# Minibinder variants against a Caudoviricetes tail terminator

Target, a Caudoviricetes tail terminator: MTLPDIELLIEQHLSDAVYTDTALPEPPWDDIYPMAVYNRLPAGGVDPDGLADRALVGFLIIGEDRHKAQEAAREVADLMLNDGFAYEIHHDGRDWLIENVEQVSGGANELDVNPDNRFVELSFWVTVSLRF

Starting binder, 64 residues: SVDEEYHRKIEEGIKAVWELQQLAKDYLGGVDPRKDRSALFSILIATIRAIAAEYHLKKAIENQ

The two are predicted to dock like this:
């Protein structure tokens, strides 16, 4: 039994709203900004019984300017925390659920203290579990 | 200006990370692409943070 790919689920959930990928796209980026580059960080992991996977996911939101980066970051956070992200996944002959998404409180940059900051850092705990 | 330098440095920094991304793809063949992207993501964060810290300091100096 293999676990669902949490990074792929995030890409599928966000891509209609903002450019979203685990890697930087080919330049130039003028027509791509704002973009959300994200990655599963080396924290959390699979429960001992293999029934749930808890991932820390980090985002870097890059915009052409401060306001565009902030707008995109708010949209990413709204989508990540939206009840619509808690959907059923069929994977490896089993049904799974995105059970929980928590934004990390202290993980966000203080955007207002850097007046021309073109980026926002966000992070979330994402839990996927077997649906019984 | 400090603002123009900041924007130029951001674009150059992201491009440098993208070039590392291409090198990893070309030379490490058979390496787990997700592991490469995780390391490259960490480098991107560090690069952007360093450029932003420099900009913040230069703006603070201007305001004295």
């Amino acid at each position: 039994m293999t676990l669902p790919d949490i990074e792929l689920l995030i890409e599928q959930h966000l891509s209609d709203a903002v450019y979203t990928d685990t890697a930087l796209p080919e330049p130039p980026w003028d027509d791509i900004y704002p973009m959300a580059v994200y990655n599963r960080l080396p924290a959390g992991g699979v429960d001992p019984d293999g029934l749930a996977d808890r991932a820390l996911v980090g985002f870097l939101i890059i915009g052409e300017d401060r306001h565009k980066a902030q707008e995109a970051a708010r949209e990413v956070a709204d989508l990540m925390l939206n009840d619509g992200f808690a959907y059923e996944i069929h994977h490896d002959g089993r049904d799974w659920l995105i059970e929980n998404v928590e934004q990390v409180s202290g993980g966000a940059n203080e955007l207002d203290v850097n007046p021309d900051n073109r980026f926002v850092e966000l992070s979330f705990w994402v839990t996927v579990s077997l649906r019984f | 200006s400090v603002d123009e330098e900041y924007h130029r440095k951001i674009e150059e920094g992201i491009k440098a990370v993208w070039e590392l991304q291409q090198l990893a793809k070309d030379y490490l063949g058979g390496v787990d692409p997700r592991k490469d992207r995780s390391a490259l993501f960490s480098i991107l964060i560090a690069t952007i943070r360093a450029i932003a810290a420099e900009y913040h300091l230069k703006k603070a100096i201007e305001n004295q």

The site was a largely hydrophobic strand surface on the target, including Val37, Leu60, Ile62 and Phe119, with Glu121 alongside. Target loops carrying Leu24, Trp29, Tyr33, Asp116 and Arg118 bordered it, and the binder lay across it with two helices.

All structures and binding effects here were computed rather than measured, and may be mistaken. Each mutant was compared with its parent, the best design up to that point.

## p.Ile10Phe/p.Arg49Tyr

Relative to the parent, p.Ile10Phe/p.Arg49Tyr made the predicted interaction stronger. On binder helix 1, Ile10 had only grazed target Arg118, whereas Phe10 rested against target Ile62, Arg118 and Phe119. On helix 2, Tyr49 replaced a salt bridge to target Glu121 with a hydrogen bond and also reached Phe119. Binder Arg37 gained a salt bridge to target Glu7, while binder Ile14 lost target Leu24 and Ile62. The rings probably covered the hydrophobic surface more fully, though neither was tested alone. Both edits were carried forward.

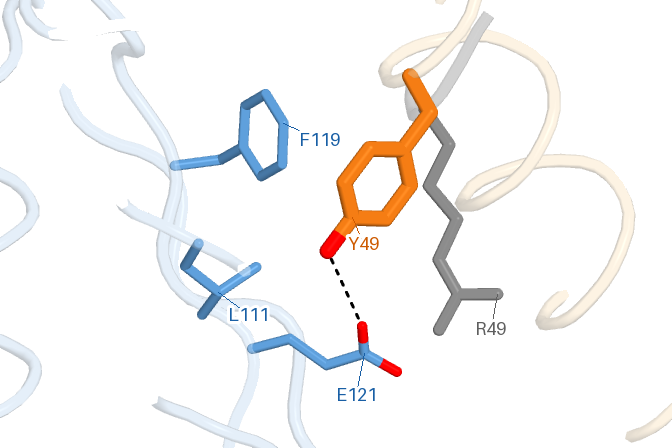
The p.Arg49Tyr edit, with the old side chain gray, the new one orange, and target Leu111, Phe119 and Glu121 blue. The close-ups each come from a single predicted structure, whose polar contacts are dashed; the text follows the consensus of the predictions, so the two can differ.

## p.Phe10Arg/p.Lys15Arg/p.Gln21Arg

These helix 1 edits greatly weakened predicted binding. In the parent, Phe10 had covered target Ile62 and Phe119, Lys15 had leaned on target Trp29, and Gln21 had hydrogen-bonded to the backbone of target Leu24. The mutant could not be placed reliably. Putting a charge into the greasy surroundings of position 10 was one plausible cause.

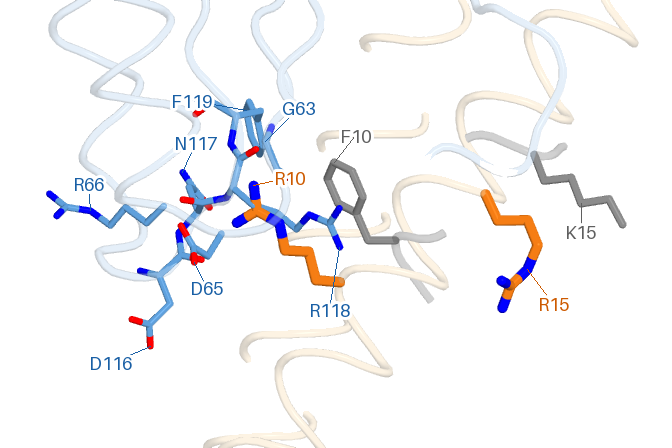
The p.Phe10Arg/p.Lys15Arg edits overlaid on the parent's pose, with target residues including Asp116, Arg118 and Phe119.

## p.Leu44Met/p.Ile48Val

The main result for p.Leu44Met/p.Ile48Val was a much weaker predicted interaction. On helix 2, Leu44 had sat against target Leu24, Val37 and Leu60, and Ile48 against target Leu60 and Phe119. No dependable bound structure emerged. The longer, more flexible methionine may have fitted this central patch poorly, but its effect was not separated from that of the valine.

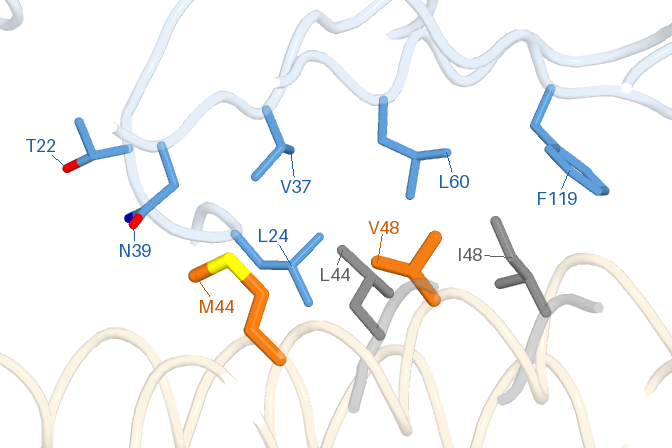
The p.Leu44Met/p.Ile48Val edits overlaid on the parent's pose, near target Leu24, Val37, Leu60 and Phe119.

## p.Ile14Leu/p.Ala52Gly

Compared with the parent, p.Ile14Leu/p.Ala52Gly made predicted binding neither stronger nor weaker. Binder Ile14 had contacted target Trp29, and Leu14 added target Leu24, Tyr33 and Ile62. On helix 2, however, Gly52 gave up the alanine's contact with target Phe119. Glycine also tends to destabilize helices, so a gain and a loss may have cancelled. The parent was retained.

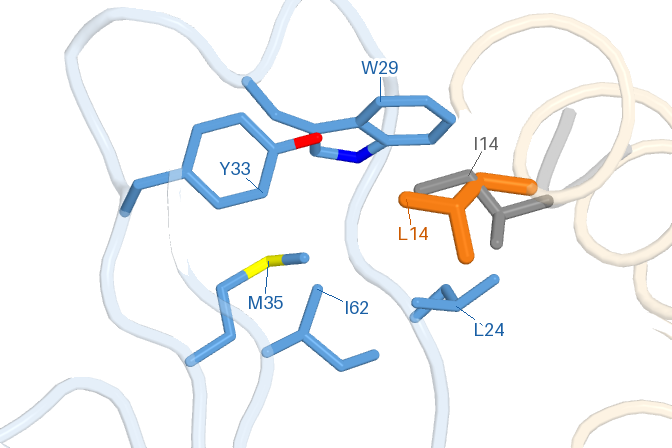
The p.Ile14Leu edit among target Leu24, Trp29, Tyr33, Met35 and Ile62.

## p.Glu11Asp/p.Phe41Ala/p.Tyr55Ile

This combination sharply weakened modelled binding. Binder Phe41 had spread across target Val37, Tyr38, Asn39, Leu41, Gly58, Phe59 and Leu60, but Ala41 merely brushed Asn39. Binder Ile55 lost the tyrosine's contacts with target Asn114 and Asp116. Binder Asp11 kept the glutamate's hydrogen bond to target Tyr33 and salt bridge to target Arg118, though not its packing against Tyr33. The space left by the Phe41 ring was probably the largest cost, although that edit was not isolated.

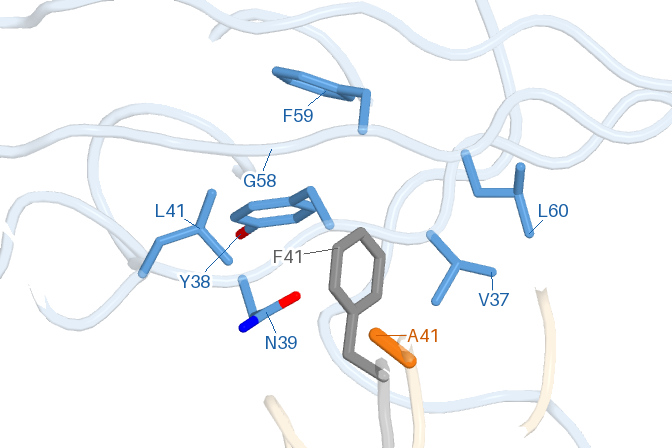
The p.Phe41Ala edit with target Val37, Tyr38, Asn39, Leu41, Gly58, Phe59 and Leu60.

## p.Lys15Ile/p.Tyr55Leu

The upshot of p.Lys15Ile/p.Tyr55Leu was a weaker predicted interaction. Binder Ile15 lay against target Trp29, as the lysine had. Near the end of helix 2, Tyr55 had met target Asn114 and Asp116, while Leu55 found no lasting partner. A purely aliphatic side chain probably had little to offer that polar loop.

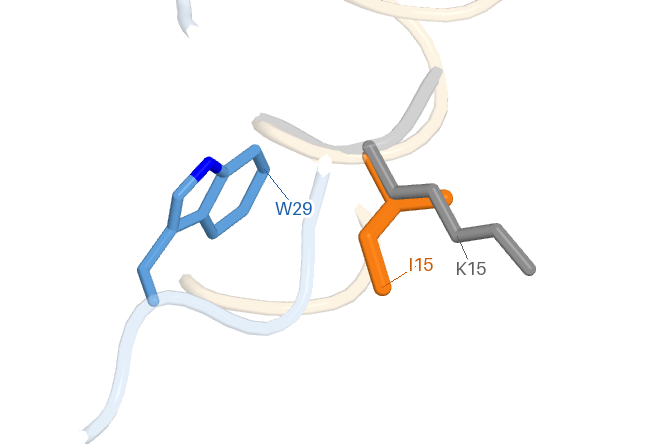
The p.Lys15Ile edit beside target Trp29.

## p.Ile14Leu/p.Ser38Gln/p.Ile48Val

Against the parent, these edits made the computed interaction stronger. Binder Leu14 kept target Trp29 and added Leu24 and Ile62, suggesting that leucine's branching suited this hydrophobic cluster. Binder Ser38 had scarcely reached the target, whereas the longer Gln38 hydrogen-bonded to the backbone of target Arg40 and lay against Pro42.

Binder Val48 preserved the isoleucine's contacts with target Leu60 and Phe119. Its tolerance here pointed to methionine as the likelier problem in p.Leu44Met/p.Ile48Val. All three edits were carried forward, with their shares of the gain unresolved.

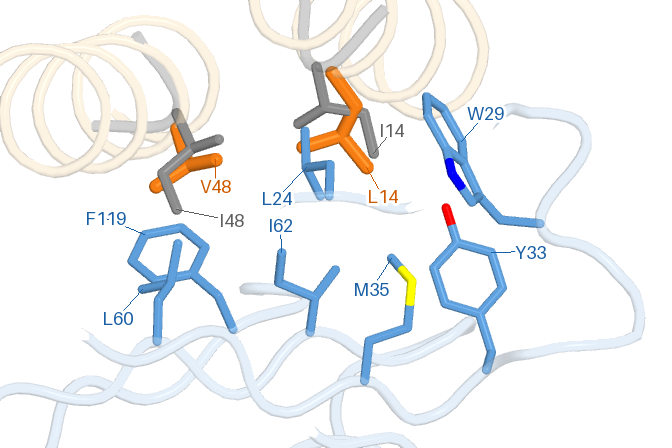
The p.Ile14Leu/p.Ile48Val edits with target residues including Leu24, Trp29, Leu60, Ile62 and Phe119.

## p.His7Asn/p.Ile45Val/p.Tyr49Arg

These binder edits left predicted binding about as it was. Asn7 kept the histidine's hydrogen bond to target Arg118 without its packing, and the shorter Val45 lost target Leu60. Binder Arg49 gave up target Phe119 but restored the salt bridge to Glu121. Binder Leu14 and Leu44 picked up target Tyr33 and Leu24, respectively, perhaps offsetting the losses. The edits were not kept.

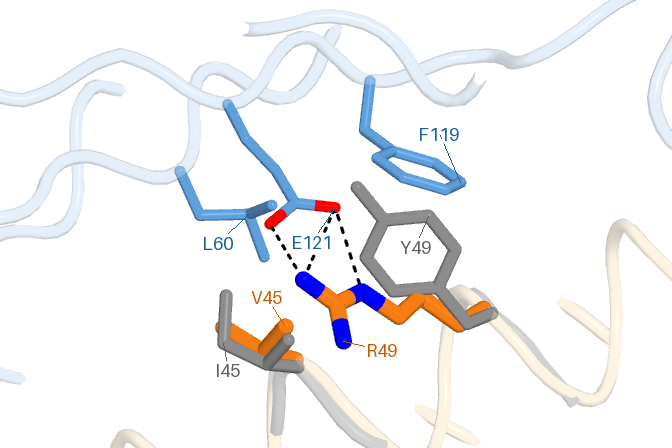
The p.Ile45Val/p.Tyr49Arg edits with target Leu60, Phe119 and Glu121.

## p.Leu14Asp/p.Lys15Gln

The key point about p.Leu14Asp/p.Lys15Gln was that it greatly weakened the predicted interaction. Binder Asp14 formed a hydrogen bond to target Tyr33 and a salt bridge to Arg118, but abandoned target Leu24 and Ile62. Binder Tyr6 also lost target Arg118, and binder Phe10 lost Ile62. Position 15 was marginal before and after. The new polar bonds probably could not repay the cost of placing a carboxylate in a hydrophobic cluster.

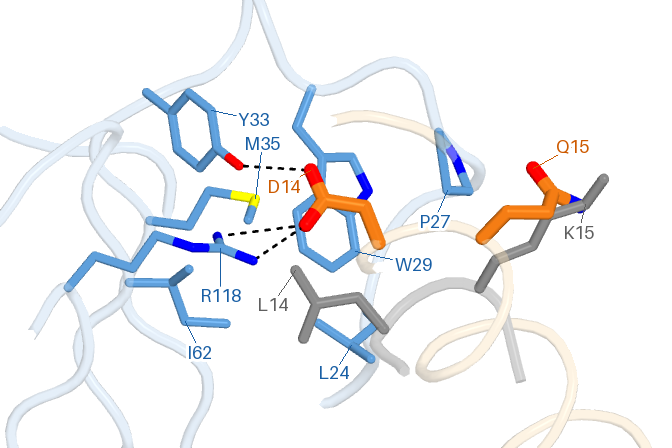
The p.Leu14Asp/p.Lys15Gln edits with target residues including Leu24, Trp29, Tyr33, Ile62 and Arg118.

## p.Phe10His/p.Leu14Pro/p.Leu44Phe

Relative to the parent, this set made predicted binding far weaker. Binder Phe10 and Leu14 had shared target Ile62, and binder Leu44 had rested on target Val37 and Leu60. The mutant's placement was too uncertain to assign contacts. Proline could have disrupted helix 1, histidine offered a more polar ring, and phenylalanine may have crowded position 44.

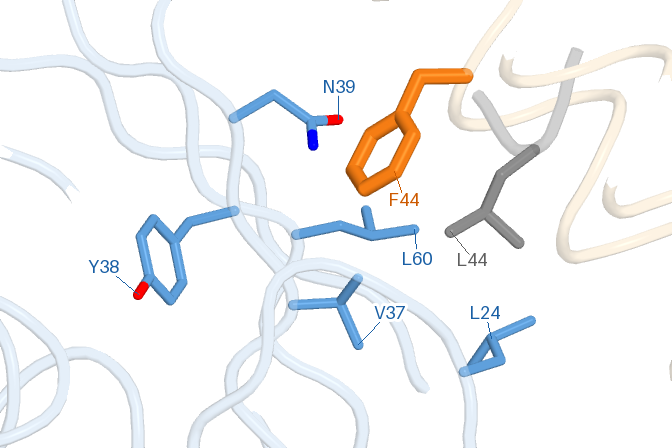
The p.Leu44Phe edit overlaid on the parent's pose, near target Leu24, Val37, Tyr38, Asn39 and Leu60.

## p.His7Asn/p.Tyr55Lys

In the binder, p.His7Asn/p.Tyr55Lys left modelled binding essentially unchanged. Asn7 again held the hydrogen bond to target Arg118. Binder Lys55 exchanged the tyrosine's packing against target Asp116 for a hydrogen bond to its backbone, and binder Lys59 gained a salt bridge to the same aspartate. Unlike leucine, lysine stayed engaged with this loop, which may explain its tolerance. The parent stayed.

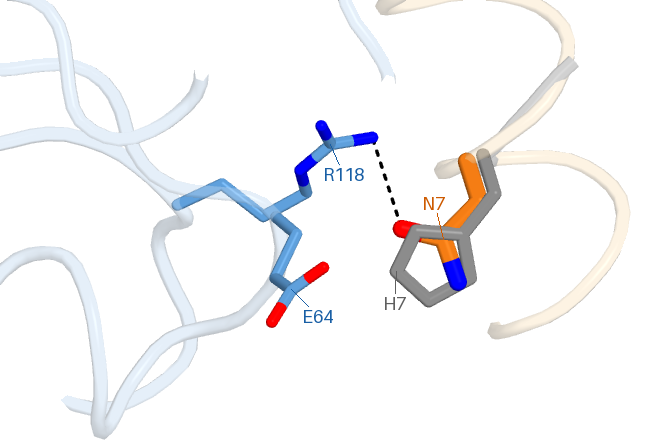
The p.His7Asn edit with target Glu64 and Arg118.

## p.Ala52Ser/p.His56Asn

The finding for p.Ala52Ser/p.His56Asn was that it left the predicted interaction much the same. Binder Ser52, still small, retained the alanine's contact with target Phe119 and added a hydrogen bond to target Asn117. Binder Asn56 skimmed that loop, where His56 had made no stable contact. The added bond may only have replaced one with water. Neither edit was adopted.

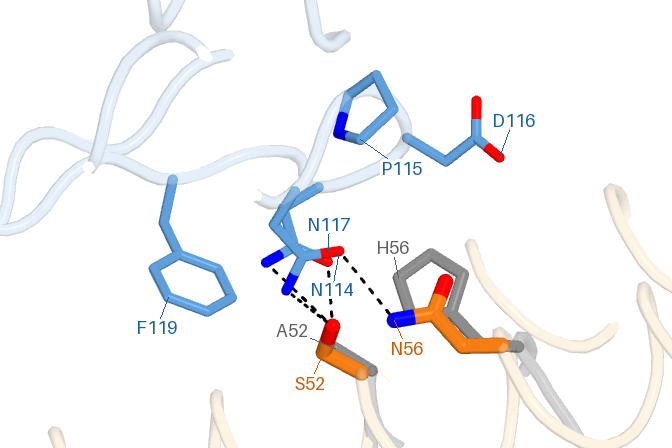
The p.Ala52Ser/p.His56Asn edits with target Asn114, Pro115, Asp116, Asn117 and Phe119.

## p.Trp18Val/p.Ile45Arg/p.Tyr55Arg

Compared with the parent, these edits made the computed interaction much weaker. Binder Trp18 had covered target Leu24, Glu26 and Pro27, while binder Ile45 and Tyr55 had met target Leu60 and Asp116, respectively. No trustworthy complex was obtained. Losing the broad indole ring and bringing a charge next to Leu60 were both plausible causes.

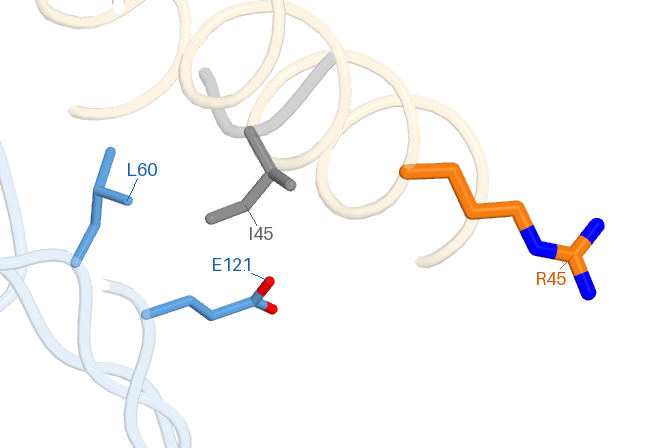
The p.Ile45Arg edit overlaid on the parent's pose, near target Leu60 and Glu121.

## p.Ala39Asp/p.Ile45Val/p.His56Asn

These helix 2 edits left expected binding about level. Binder position 39 made no sustained contact as either alanine or aspartate. Binder Val45 again fell short of target Leu60, while binder Asn56 gained target Asn114 and binder Leu44 regained target Leu24. These small changes apparently balanced, and the parent was retained.

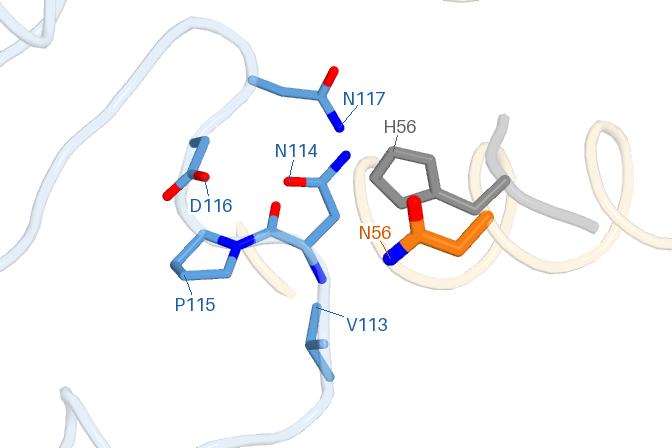
The p.His56Asn edit beside target Val113 through Asn117.

## p.Tyr6Leu/p.His7Ile/p.Ala52Leu

The result of p.Tyr6Leu/p.His7Ile/p.Ala52Leu was a far weaker predicted interaction. Binder Tyr6 had hydrogen-bonded to the target backbone at Asp116 and Arg118, and binder His7 to Arg118. Aliphatic side chains could not supply those bonds, and leucine may have been too large where binder Ala52 had met target Phe119. With no reliable bound arrangement, both explanations remained inferences.

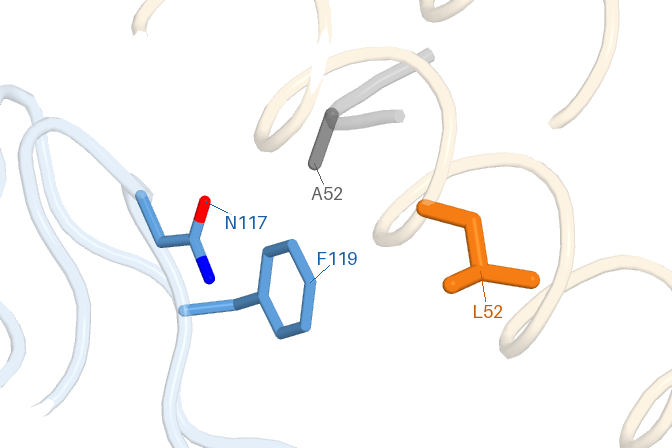
The p.Ala52Leu edit overlaid on the parent's pose, near target Asn117 and Phe119.

## p.Asp26Lys/p.Asp36Val

Relative to the parent, p.Asp26Lys/p.Asp36Val made predicted binding stronger. Neither position 26 on helix 1 nor position 36 on helix 2 contacted the target consistently, before or after, so the contacts did not explain the gain. Removing negative charge might have eased long-range repulsion from this acidic target. Both edits were carried forward.

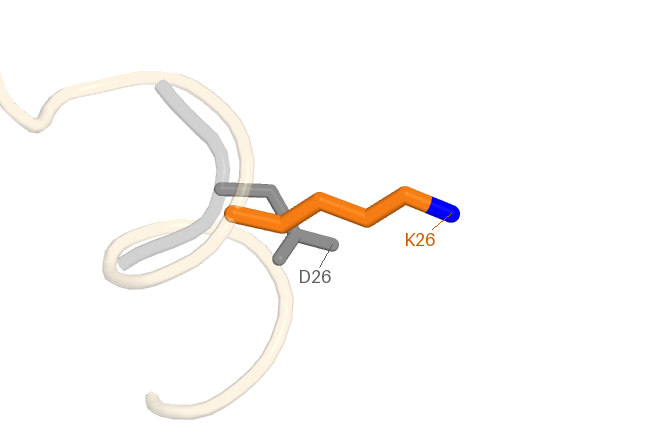
The p.Asp26Lys edit, with no target residue near enough to be drawn.

## p.Ile45Val/p.Tyr49Arg

This pair of binder edits left predicted binding roughly as it was. Ile45 had lain against target Leu60 and Glu121, whereas Val45 only brushed Glu121. Binder Arg49 traded the tyrosine's contact with target Phe119 and hydrogen bond to Glu121 for a salt bridge. This suggested that either residue could serve at position 49, and that Phe10 may have supplied more of the first mutant's gain. The parent was kept.

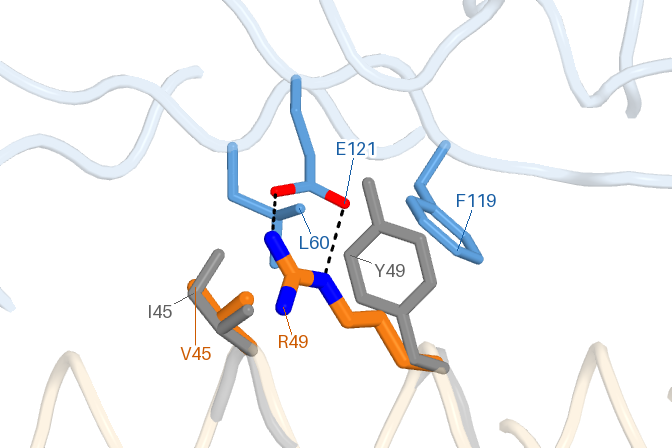
The p.Ile45Val/p.Tyr49Arg edits beside target Leu60, Phe119 and Glu121.

## Final design

The best design carried p.Ile10Phe/p.Ile14Leu/p.Asp26Lys/p.Asp36Val/p.Ser38Gln/p.Ile48Val/p.Arg49Tyr. Its predicted binding was far better than that of the starting binder, and its interface was modelled with confidence.

Final sequence: SVDEEYHRKFEEGLKAVWELQQLAKKYLGGVDPRKVRQALFSILIATVYAIAAEYHLKKAIENQ

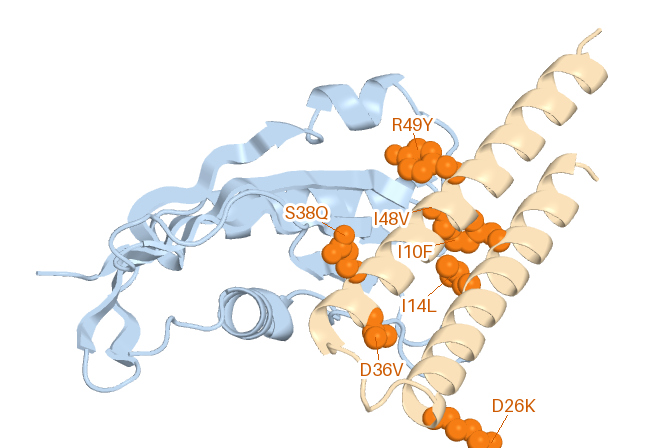
The whole final complex, with the target pale blue, the binder pale orange, and side chains that differ from the start as orange spheres.

## What this target wanted from a binder

The predictions favored a continuous hydrophobic face, although grouped edits left individual roles inferred. On binder helix 1, this meant an aromatic Phe10 over target Ile62 and Phe119, an aliphatic Leu14 among target Leu24, Trp29 and Ile62, and a broad Trp18 against target Glu26 and Pro27. On helix 2, it meant the large Phe41 ring on the strands, aliphatic residues at 44, 45 and 48 around target Leu60, and a small alanine or serine at 52.

At the rim, the predictions favored polar partners: binder Tyr6, His7 or Asn7, and Glu11 for target Arg118, and binder Gln21 for the backbone of target Leu24. Glutamine at binder position 38 reached target Pro42, tyrosine or arginine at 49 served target Glu121, and tyrosine or lysine at 55 served target Asp116. Replacing the aspartates at binder positions 26 and 36 together was also favored.

The changes to avoid were those found in mutants with poorer predicted binding, chiefly charge at binder positions 10, 14 or 45, proline at 14, small residues at 18 or 41, methionine or phenylalanine at 44, bulk at 52, and purely aliphatic side chains at 6, 7 or 55.